Interviewer: The target is a tyrosine specific protein phosphatases domain-containing protein from rosids.

Target sequence: MSCFSGMNYTLITDNLIVGSQPQKPEDIDHLKQEEKVAYILNLQQDNDIEYWGIDLQPIIKRCRQLGIHHMRTPARDFDPDSLRNILPKAVSSLEWAIAEGKGRVYVHCTAGLGRAPAVAIAYMFWFCGMNVSILHCIIHFL

Starting antibody Fv: VH: QVQLQESGPGLVAPSQSLSITCTVSGFSLTSNSLNWVRQPPGKGLEWLGMITKKGSTYYNSALKSRLSISKDNSKSQVFLKMNSLHTDDTARYYCARITNPRWAYWGQGTTLTVSS VL: DIVLTQSPASLSASVGETVTITCRASGNINGIVAWYQQKQGKSPQLLVYYYSNLADGVPSRFSGSGSGTQYSLKINSLQPDDFGSYYCQHMSPEADTFGGGTKLEIK

All structures and binding effects here are predicted, not measured.

With each chain numbered sequentially, what do heavy S56→R, I98→V and T99→H do?

Designer: Heavy S56 hydrogen-bonds to target E50; the other two lack steady contacts. This mutant is predicted to boost binding and becomes the running best. Heavy R56 forms a salt bridge with target E50, while heavy H99 hydrogen-bonds to target Y51 and packs against it and W52. Charge pairing and aromatic packing may both help, but neither is isolated.

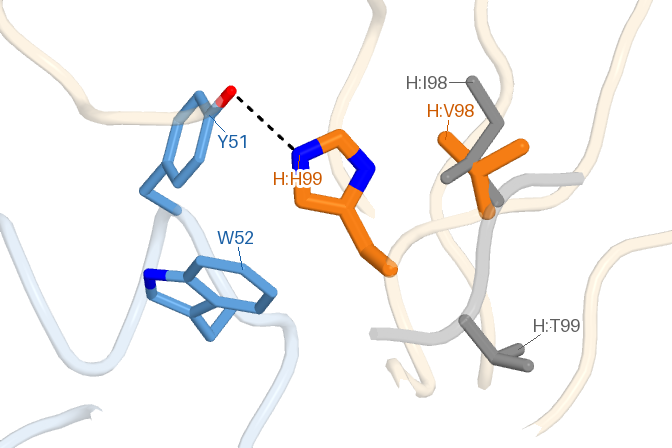
Heavy T99→H and I98→V near target Y51 and W52, with old side chains gray, new ones orange and target residues blue. The close-ups each come from a single predicted structure, whose polar contacts are dashed; only those that persist from model to model count as bonds in the text.

Interviewer: What about heavy K53→R with light G31→Y?

Designer: Heavy K53 rests against target G53, and light G31 grazes target L113. Predicted binding hardly changes, so neither edit stays. The arginine pairs with target D55 and the tyrosine meets L113, but lost packing at target A111 and G114 may offset that.

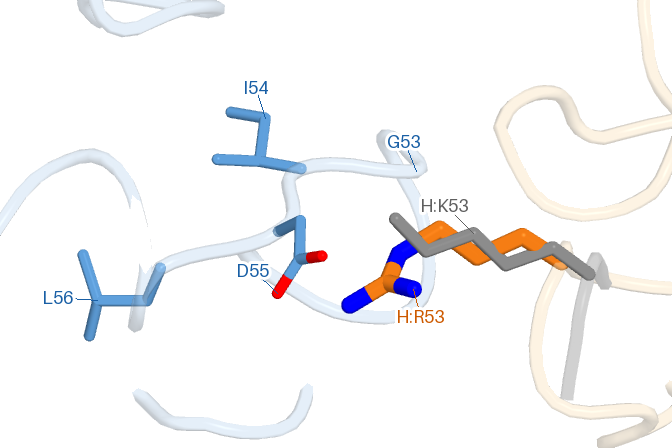
Heavy K53→R near target G53 and D55.

Interviewer: And light I29→V, I32→L and S92→T?

Designer: Light I29 brushes target F78, light I32 contacts target W52, T110 and A111, and light S92 touches target F78 while its backbone hydrogen-bonds to target Y51. The prediction is about level, and the running best stands. The leucine adds target F78 while the threonine loses the serine's contacts, possibly an even trade.

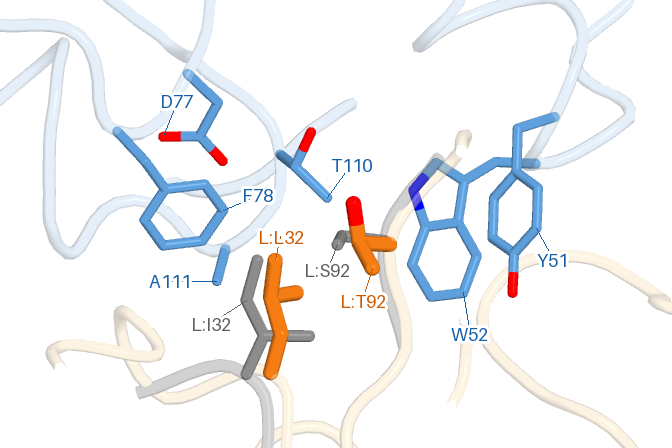
Light I32→L and S92→T near target Y51, W52, F78 and T110.

Interviewer: What happens with heavy P101→N plus light I29→F and M91→L?

Designer: Heavy P101 lies against target W52, light I29 grazes target F78, and light M91 covers target Y51 and W52. The mutant is predicted to diminish binding sharply and is dropped. It cannot be placed reliably on the target, so contacts offer no explanation. A bulkier phenylalanine or the loss of proline's rigidity might distort the loops.

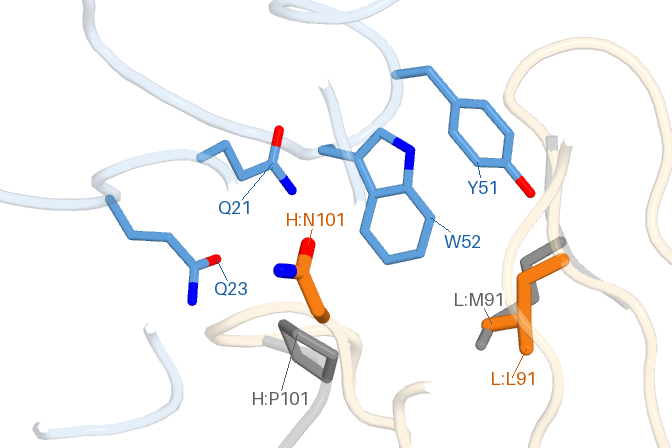
Heavy P101→N and light M91→L, laid onto the earlier design's pose, near target Q23, Y51 and W52.

Interviewer: How does light I32→L fare alone?

Designer: The isoleucine sits against target W52, T110 and A111. Replacing it is predicted to boost binding, and the edit is kept. Leucine retains the latter two contacts, while heavy K54, P101 and R102 gain contacts with target E50, Q23 and S5, respectively. Its different branching may let the antibody settle better.

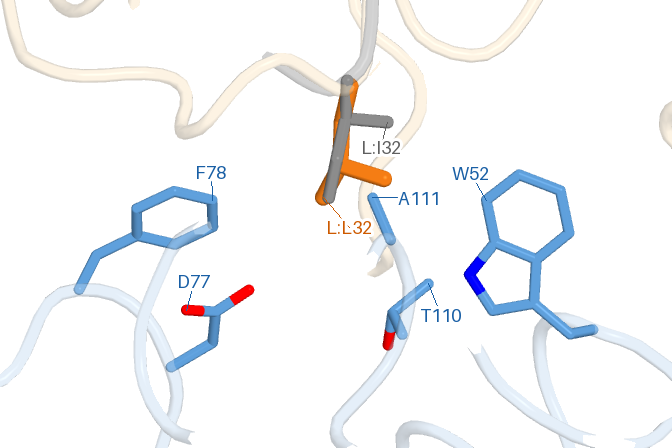
Light I32→L near target W52, T110 and A111.

Interviewer: And light S92→T alone?

Designer: The serine's backbone hydrogen-bonds to target Y51. This edit is predicted to diminish binding, so serine stays. Threonine only skims target Y51 and F78, and heavy K53 gives up target G53 and D55 while gaining a bond to the backbone of target I54. In this setting, the extra methyl may nudge the loop out of place.

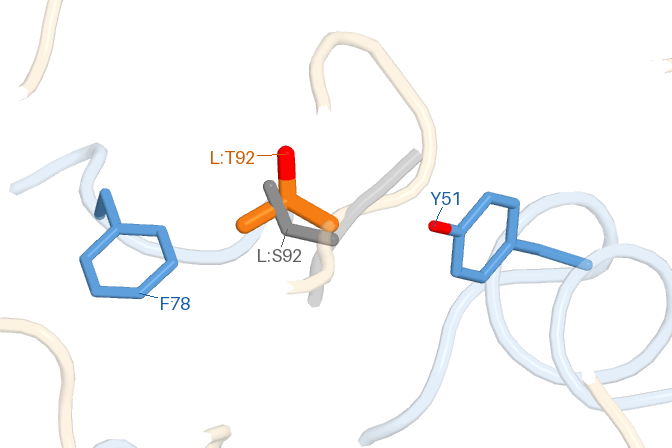
Light S92→T near target Y51 and F78.

Interviewer: What about heavy S33→T with light D96→E?

Designer: Heavy S33 brushes target Y51 and G53, and light D96 hydrogen-bonds to target Y51. The pair is predicted to diminish binding and is discarded. Glutamate keeps that bond and adds packing, while threonine grazes target E50 and Y51. However, heavy K53 trades target G53 for I54, and heavy R56 loses a bond to target N47. The larger side chains may displace their neighbours.

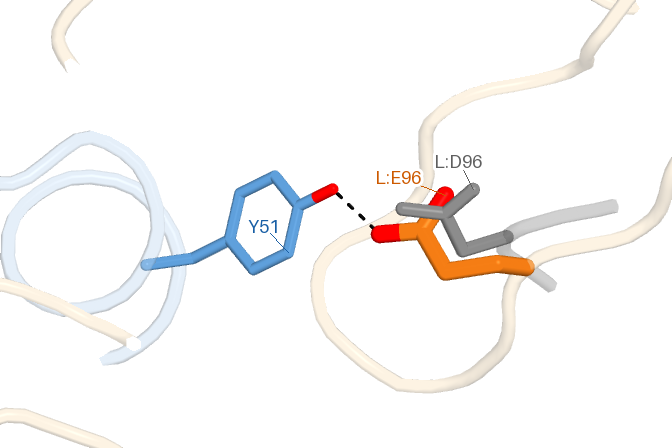
Light D96→E near target Y51.

Interviewer: How about heavy P101→S with light M91→S and S92→T?

Designer: Heavy P101 now rests on target Q23, light M91 contacts target W52, and light S92 has its backbone bond to target Y51. Together the edits are predicted to boost binding, and all three enter the running best.

The antibody shifts. Heavy S101 hydrogen-bonds to target Q23 and pairs backbone to backbone with target W52. Light S91 hydrogen-bonds to target Y51 while still touching W52, and light T92 makes only glancing contact. Heavy V98 gains packing against target Y51 and W52, though heavy T52 lets go of target E50. Serine offers a hydroxyl and a backbone NH that proline lacks, which may favor this fit. Since light S92→T is unfavorable alone, the serines or the shift probably compensate.

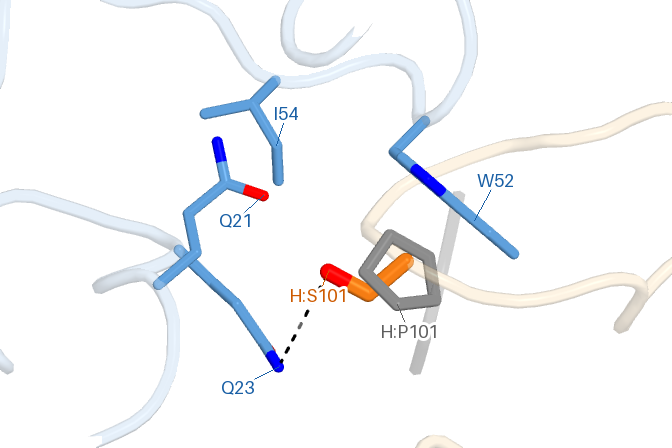
Heavy P101→S, with the old binder laid onto the new pose, near target Q23 and W52.

Interviewer: What do light A95→Y and D96→T do?

Designer: Light A95 has no stable contact, and light D96 now just grazes target Y51. This mutant is predicted to boost binding, so both edits carry forward. The tyrosine finds no steady partner and the threonine remains marginal, leaving the gain unexplained by contacts.

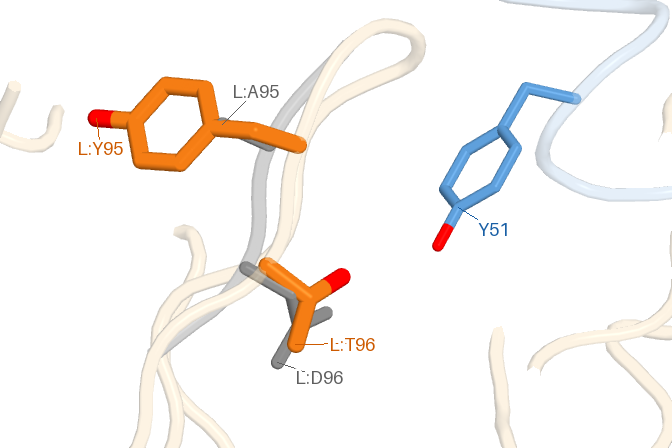
Light D96→T and A95→Y with target Y51.

Interviewer: And heavy Y58→R with light Y51→V?

Designer: Heavy Y58 has no lasting contact here, while light Y51 leans on target L113. Predicted binding is essentially unchanged, and neither edit is kept. Arginine finds no partner, and the shorter valine scarcely reaches target L113. Heavy K54 gains packing with target E50 as light E94 loses its salt bridge to target R76, perhaps balancing out.

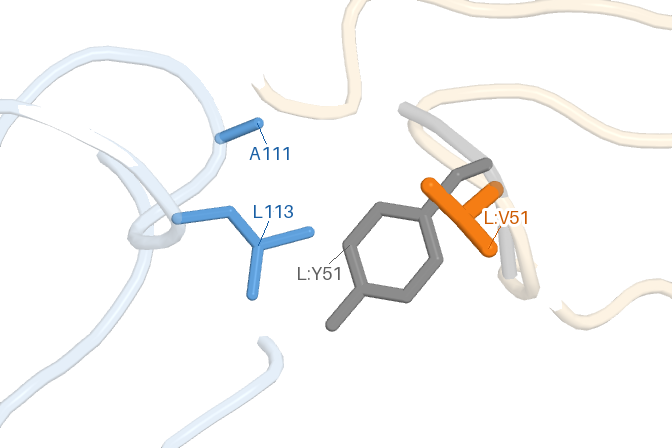
Light Y51→V near target A111 and L113.

Interviewer: What comes of light I29→L, S91→A and T92→G?

Designer: Light I29 skims target F78, light S91 hydrogen-bonds to target Y51 and contacts W52, and light T92 brushes target Y51 and F78. The combination is predicted to diminish binding, so the running best holds. All three new residues touch the target only faintly, though light H90 gains packing with target F78. Losing the serine hydroxyl is a plausible cause, and glycine may also loosen the loop.

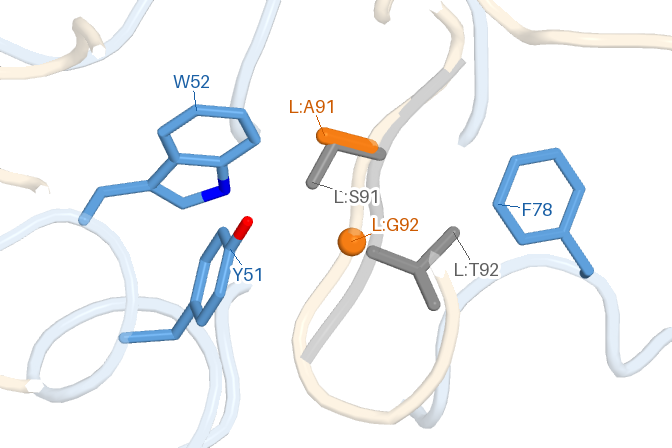
Light S91→A and T92→G near target Y51, W52 and F78.

Interviewer: What about heavy S101→I and W103→F with light N30→L?

Designer: Heavy S101 hydrogen-bonds to target Q23 and W52, heavy W103 to target Y51, and light N30 to target D77 while resting against target F78 and G114. These edits are predicted to diminish binding greatly and are set aside. No dependable bound arrangement emerges. Each replacement removes a side chain's ability to hydrogen-bond, which probably matters, though the blame cannot be divided.

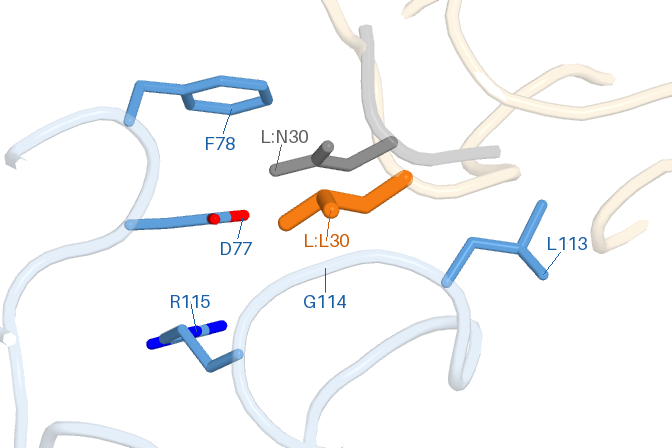
Light N30→L, laid onto the earlier design's pose, near target D77, F78 and G114.

Interviewer: And light I29→V, Y51→V and A55→G?

Designer: Light I29 grazes target F78, light Y51 contacts target L113, and light A55 has no steady partner. Binding is predicted to stay much the same, so none is adopted. Both valines make faint contact and glycine nothing stable, suggesting that close packing at target L113 is dispensable.

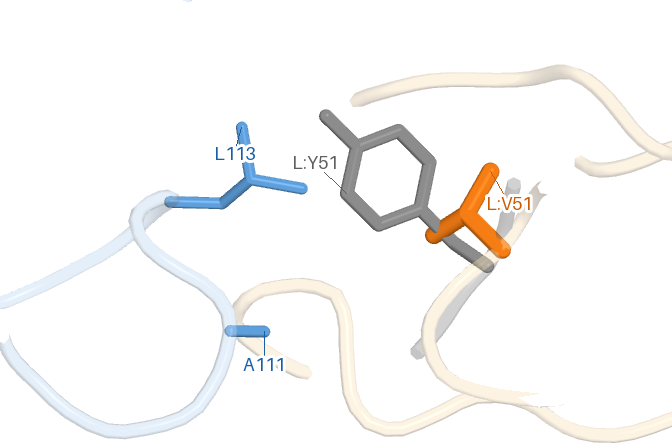
Light Y51→V near target A111 and L113.

Interviewer: What does light I29→V do by itself?

Designer: The isoleucine lightly touches target F78. Predicted binding is about even, and the isoleucine stays. Valine makes the same marginal contact, so the missing carbon probably contributes little.

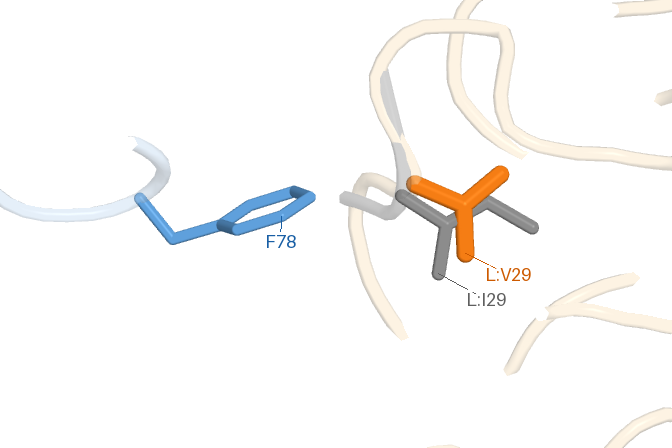
Light I29→V near target F78.

Interviewer: Which design is best overall?

Designer: The one carrying heavy S56→R, I98→V, T99→H and P101→S with light I32→L, M91→S, S92→T, A95→Y and D96→T. That set is predicted to boost binding greatly over the start, with a confidently modelled interface.

Its sequence: VH: QVQLQESGPGLVAPSQSLSITCTVSGFSLTSNSLNWVRQPPGKGLEWLGMITKKGRTYYNSALKSRLSISKDNSKSQVFLKMNSLHTDDTARYYCARVHNSRWAYWGQGTTLTVSS VL: DIVLTQSPASLSASVGETVTITCRASGNINGLVAWYQQKQGKSPQLLVYYYSNLADGVPSRFSGSGSGTQYSLKINSLQPDDFGSYYCQHSTPEYTTFGGGTKLEIK

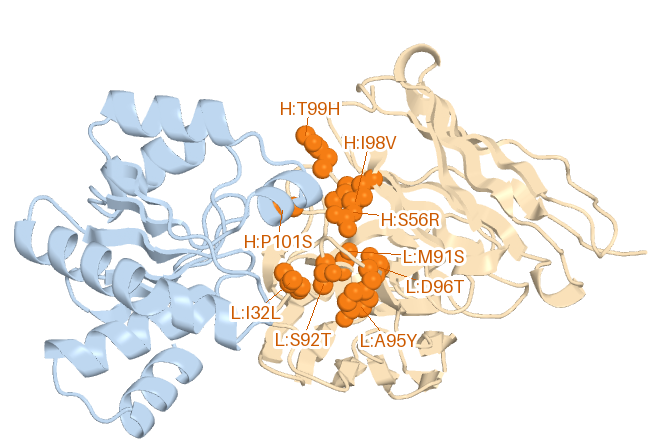
The final complex, with the target pale blue, the binder pale orange and side chains that differ from the start as orange spheres.

Interviewer: What does this target want from a binder?

Designer: The predictions favor surrounding target Y51 and W52 with packing and hydrogen bonds. Heavy M50 and V98 and light P93 and Y50 supply nonpolar surface. Heavy W103 and the small, polar light S91 bond to target Y51, the backbones of heavy N100 and S101 pair with target W52, and heavy S101 also bonds to target Q23.

Nearby, they favor leucine at light 32 against target F78 and T110, polar light N30 at target D77, and polar light S52 and N53 at target N8. Opposite charges complete the interface: heavy K54 with target E50, and light E94 with target R76.

They disfavor combinations that strip hydrogen-bonding groups from light 30, 91 and 92 or heavy 101 and 103. Valine at light 29 or 51 appears tolerated without benefit, and threonine at light 92 is best avoided without the accompanying serines at light 91 and heavy 101.